The target was the PPPDE domain-containing protein from Phaffomycetaceae.

Target sequence: MTADEGTQHKVQVYVYDISNGLAKLYSQAFLGTHLDAIYHTSVVVYGKEYYYDQEGIVAGIPQRTRFGQPLEILNKGSTFVPQDILDEFIEDLKTEQFKLGSYKLFENNCNHFTHTILGFLNDGLLDDHILNLPQIVKDSPNGAMIQQMFSNSGL

Starting nanobody sequence: QVQLQESGGGLVQAGGSLRLSCAASGTIISLRNMGWYRQAPGKQREWVAGITKNDYTFYADFVKGRFTISRDNAKNTVFLQMNSLKPEDTAVYYCNRAFRASDDDDWPWGKGTQVTVSS

All structures and binding outcomes described here were computed rather than measured.

The first mutant, T52K in the binder's CDR2 (numbered sequentially along the chain), was computed to be strongly unfavorable. T52 had rested against target F120, and with lysine there the complex could not be placed reliably. A long, charged side chain probably fitted poorly beside this aromatic ring. The starting design remained the baseline.

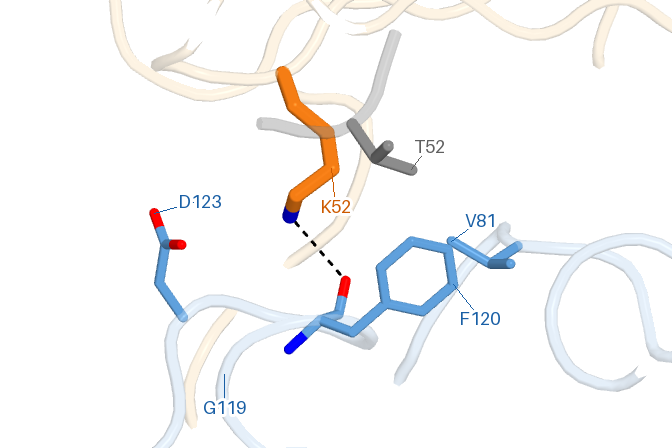
T52K near target V81, G119, F120 and D123, with the old side chain gray, the new one orange and target residues blue. Here and below, any dashes link polar atoms that lie close in one sampled model; a bond that most other predictions lack is treated as absent in the text.

Together, N33H, T52Y and A101D were expected to hurt binding severely. In the baseline, binder N33 hydrogen-bonded to target D123 and the F120 backbone, T52 lay against target F120, and A101 paired backbones with target N122. The mutant gave no dependable binding geometry. Larger rings may have crowded the surface around F120, although no single substitution could be blamed.

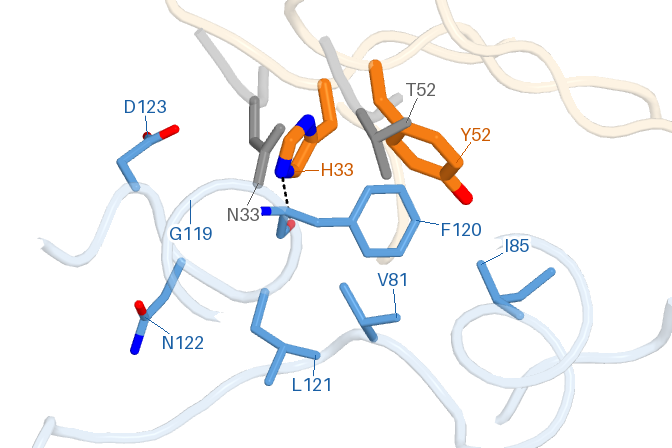
N33H and T52Y with target V81, I85 and G119 through D123.

F58V with A98F was far less likely to bind, by the model. Binder F58 had covered target F80, V81 and P82, whereas A98 only grazed F80. The mutant's placement was uncertain, so either lost hydrophobic coverage at 58 or added bulk at 98 could have been responsible.

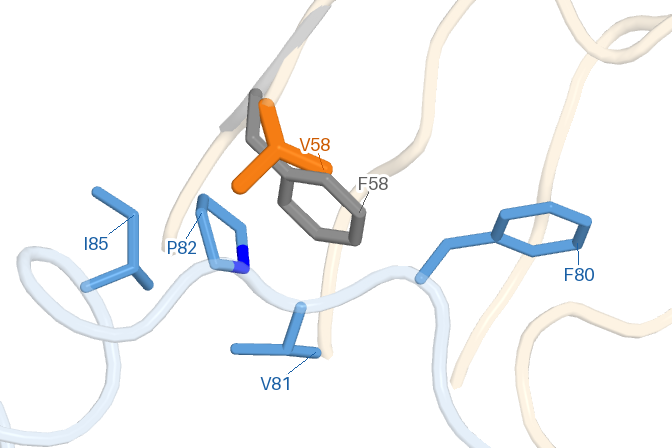
F58V, overlaid on the baseline pose, with target F80, V81, P82 and I85.

The pair N33H and N54F was computed to be highly unfavorable. Binder N54 had made only light contact with target F89 and F120, and no reliable complex emerged to show whether phenylalanine could engage them. Disturbed hydrogen bonding at binder N33 was a plausible cause, but N33H was never tested alone.

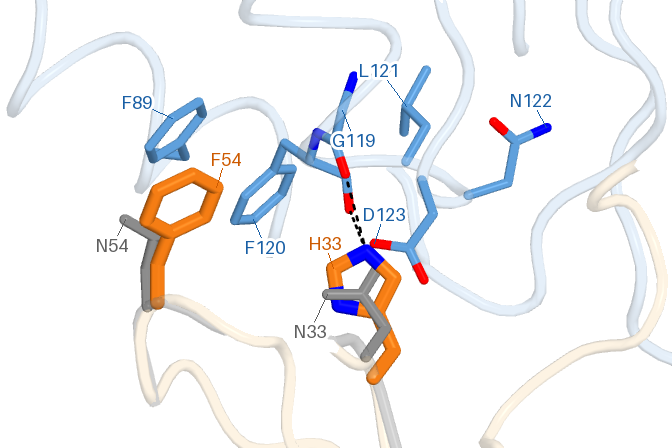
N33H and N54F with target F89 and G119 through D123.

Combining N54T, Y56S and F58L was expected to hurt greatly. Binder Y56 had lain across target I85, E88, F89 and F120 while hydrogen-bonding to D92, and F58 had covered the target's F80–P82 loop. The model found no convincing arrangement for the mutant, perhaps because smaller side chains could not replace both aromatic rings on this largely hydrophobic surface.

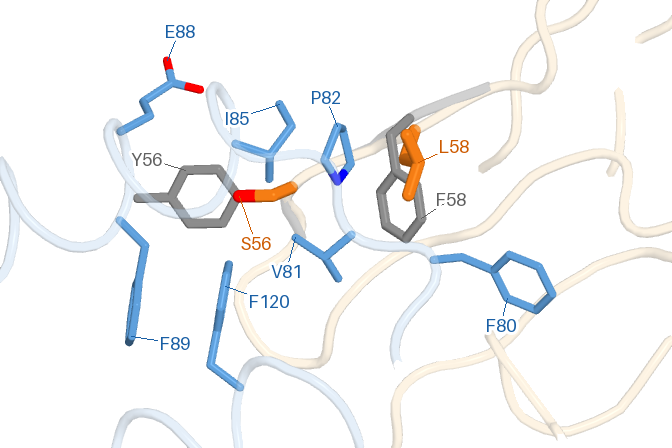
Y56S and F58L, overlaid on the baseline pose, with target F80 through P82, I85, E88, F89 and F120.

R32Y, in CDR1 of the still unchanged starting design, was computed to be favorable and became the baseline. Arginine had only brushed target D123 despite their opposite charges, whereas tyrosine packed against it. Binder K53 also gained a salt bridge to D123 and a hydrogen bond to the target's G119 backbone, suggesting that some benefit came from repositioning a neighbor.

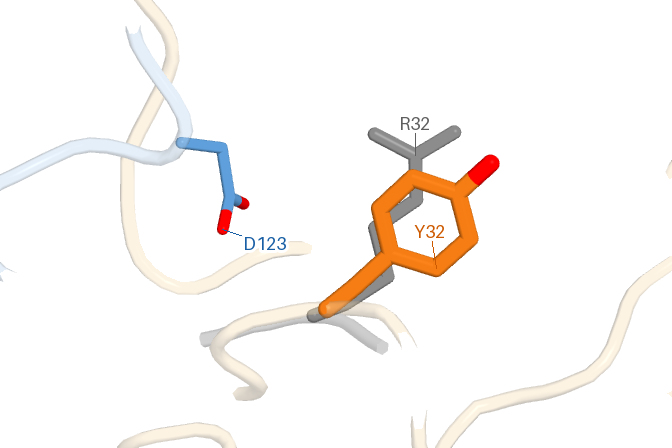
R32Y beside target D123.

D104E in CDR3 left predicted binding about the same and was not retained. Aspartate had no persistent contact, and the longer glutamate just reached target L125, apparently adding little while keeping the same charge.

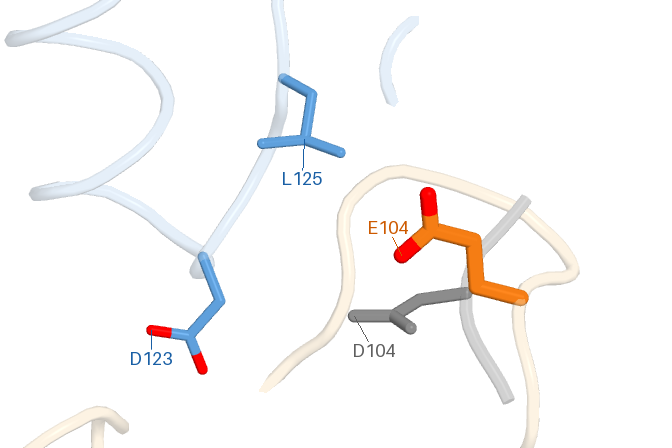
D104E with target D123 and L125.

The Y56V and F58M mutant was much less likely to bind, by the model, and was discarded. Both rings that had covered the target patch around F80, I85 and F120 were removed, and no trustworthy pose remained. Because both replacements were nonpolar, hydrophobicity alone seemed insufficient; ring shape or the hydrogen bond to target D92 probably mattered too.

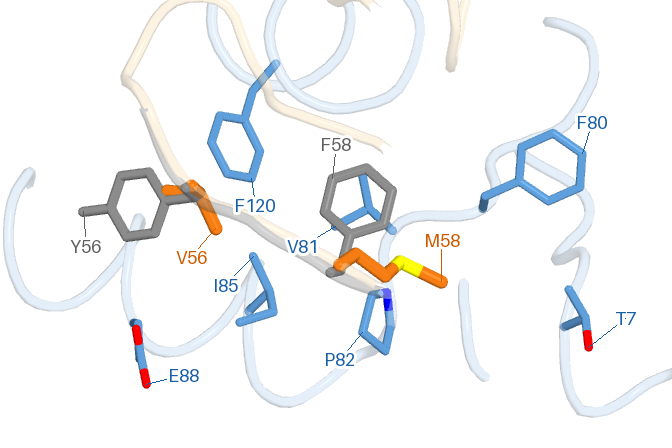
Y56V and F58M, overlaid on the baseline pose, with target F80 through P82, I85, E88 and F120.

K53R, A101S and D104N were jointly expected to help, and all were carried forward. Binder R53 kept the salt bridge to target D123 and lay against G119, where lysine had made a hydrogen bond. S101 gave up the backbone pairing with target N122, while N104 came into contact with target D123. Elsewhere, binder N54 settled against target F89, and binder D103 formed a salt bridge with target K76. Removing a negative charge may have eased CDR3's approach to acidic D123, though the contributions were not separated.

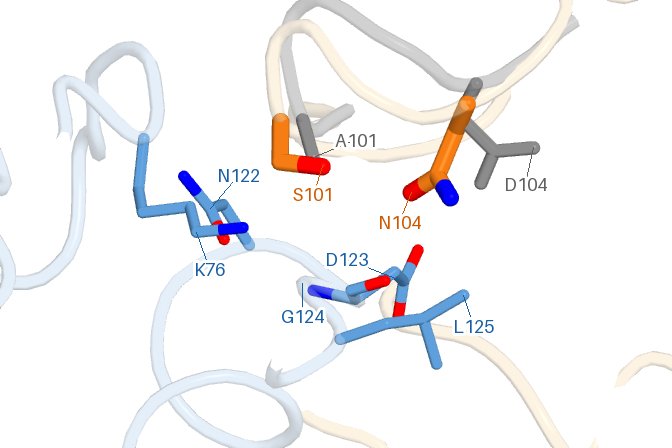
A101S and D104N with target K76 and N122 through L125.

N54Q made the nanobody more likely to bind, by the model, and joined the baseline. Both amides contacted target F89 and F120. Glutamine's extra methylene may have improved the fit, but the contacts themselves did not explain the gain.

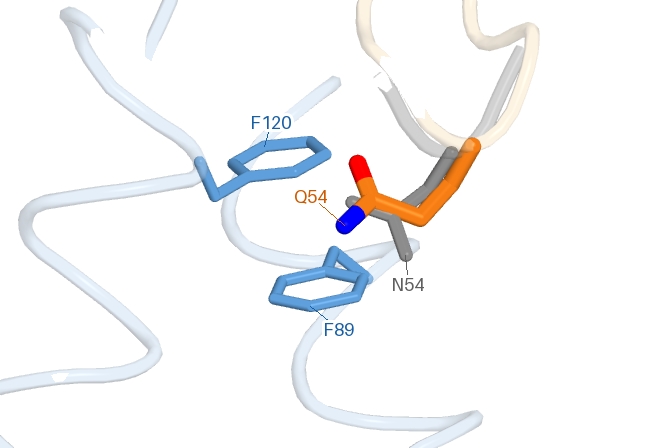
N54Q with target F89 and F120.

L31E with F99G was computed to be favorable, and both were kept. Binder position 31 stayed in marginal contact with target D123. F99 had packed against target Q8, S78 and F80, whereas glycine only skimmed that region. Framework Y37 now met target F80, and binder S102 hydrogen-bonded to the target's N75 backbone. In exchange, binder N33 lost hydrogen bonding from its side chain to target G119 and D123, and binder R97 lost packing against D123. Glycine may have let CDR3 settle differently, but its effect was not isolated.

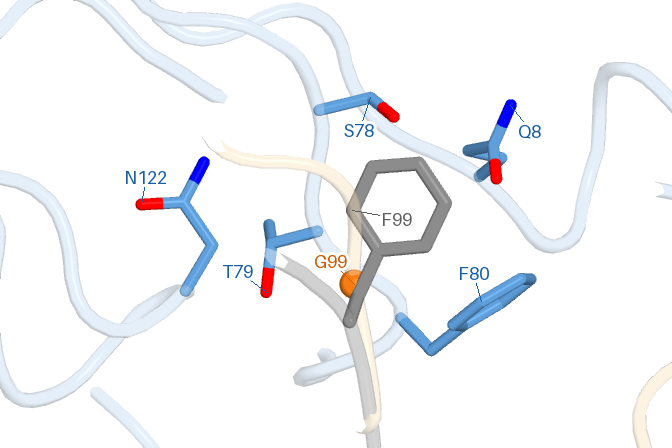
F99G with target Q8, S78, T79, F80 and N122.

The combination Y32R, A98E and D103E was computed to be neutral, leaving the baseline in place. Binder R32 lost tyrosine's close contact with target D123, while E98 gained hydrogen bonds to target T79 and the F80 backbone. E103 preserved the interactions with target K76 and L125 but lay near the target's like-charged D127. Gains and losses may have cancelled.

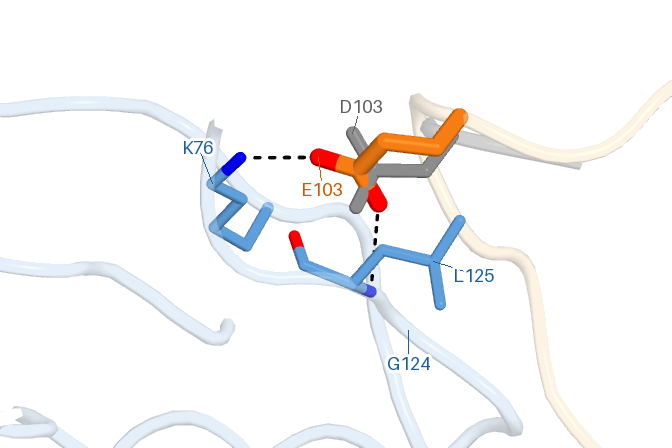
D103E with target K76, G124 and L125.

G99T was expected neither to help nor to hurt and was not adopted. Like glycine, threonine made only glancing contacts, here with target F80, N122 and D123. This suggested that glycine's particular flexibility was not essential.

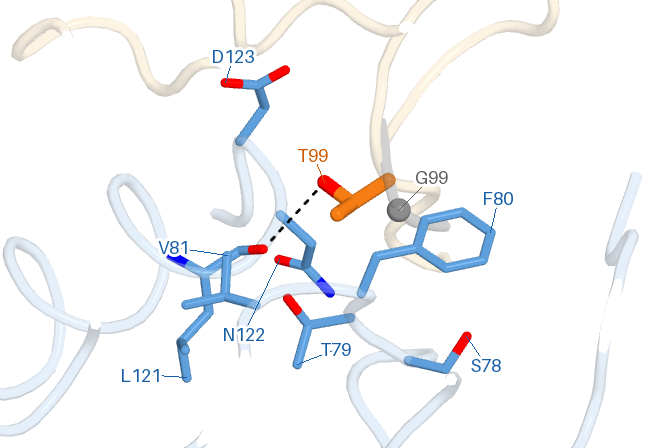
G99T with target S78 through V81 and L121 through D123.

With F58Y, S102A and D103T, the nanobody was about as likely to bind, by the model, and the baseline stood. Binder Y58 covered target F80, V81 and P82 as phenylalanine had, consistent with a preference for an aromatic ring. A102 traded the hydrogen bond to target N75 for packing against K76, and T103 kept only faint contact with target K76 and L125. Binder N33 regained its bond to the target's G119 backbone, possibly offsetting these losses.

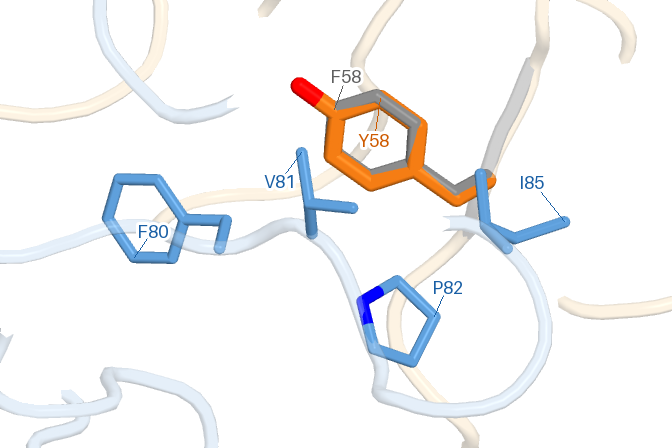
F58Y with target F80, V81, P82 and I85.

A98L, R100L and N104P produced no appreciable change in predicted binding and were not kept. Binder L98 reached target F80, and L100 added packing against target Q8, S78, T79 and F80 while preserving the backbone pairing with S78. However, P104 lost the hydrogen bond to the target's D123 backbone, and binder D103 lost its hold on target K76 and L125. Nonpolar contact in one part of CDR3 appeared to compensate for polar contact lost in another.

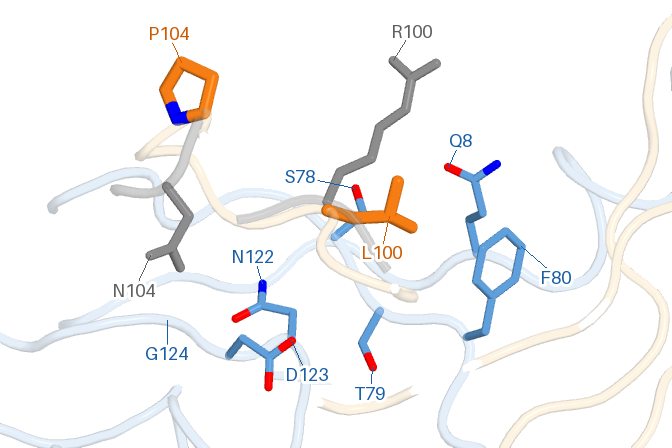
R100L and N104P with target Q8, S78 through F80 and N122 through G124.

The best design carried L31E, R32Y, K53R, N54Q, F99G, A101S and D104N. It had a confidently modelled interface and was predicted to be far more likely to bind than the starting nanobody.

Final sequence: QVQLQESGGGLVQAGGSLRLSCAASGTIISEYNMGWYRQAPGKQREWVAGITRQDYTFYADFVKGRFTISRDNAKNTVFLQMNSLKPEDTAVYYCNRAGRSSDNDDWPWGKGTQVTVSS

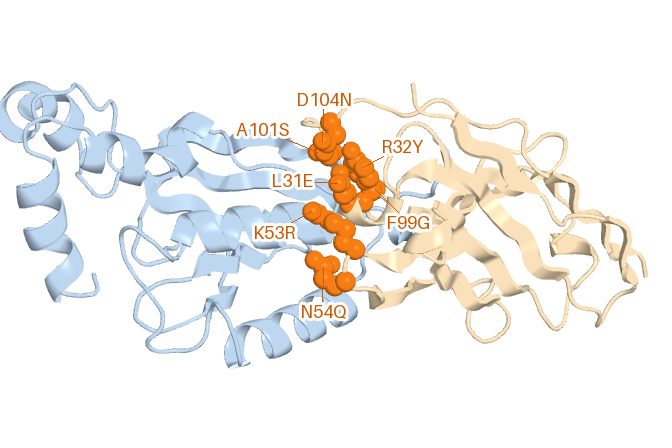
The final complex, with the target pale blue, the binder pale orange and side chains that differ from the start as orange spheres.

Overall, the predictions favored aromatic coverage of the target's hydrophobic patch: binder Y56 across I85, F89 and F120 with a hydrogen bond to D92, and phenylalanine or tyrosine at 58 over F80–P82. Framework Y37 and W47 also met target F80, while a compact T52 and the longer Q54 suited the surface at target F120. Around target D123, the favored design supplied positive charges from R53 and R97, hydrogen bonds from N33 and N104, and packing from Y32. CDR3 was more permissive, accepting glycine or threonine at 99, pairing its backbone at 100 with target S78, and tolerating loss of the salt bridge from D103 to target K76 when other contacts appeared. The predictions argued against lysine at 52 and, on the evidence of combined substitutions only, against a bulky ring at 52, histidine at 33 and nonaromatic residues at 56 and 58.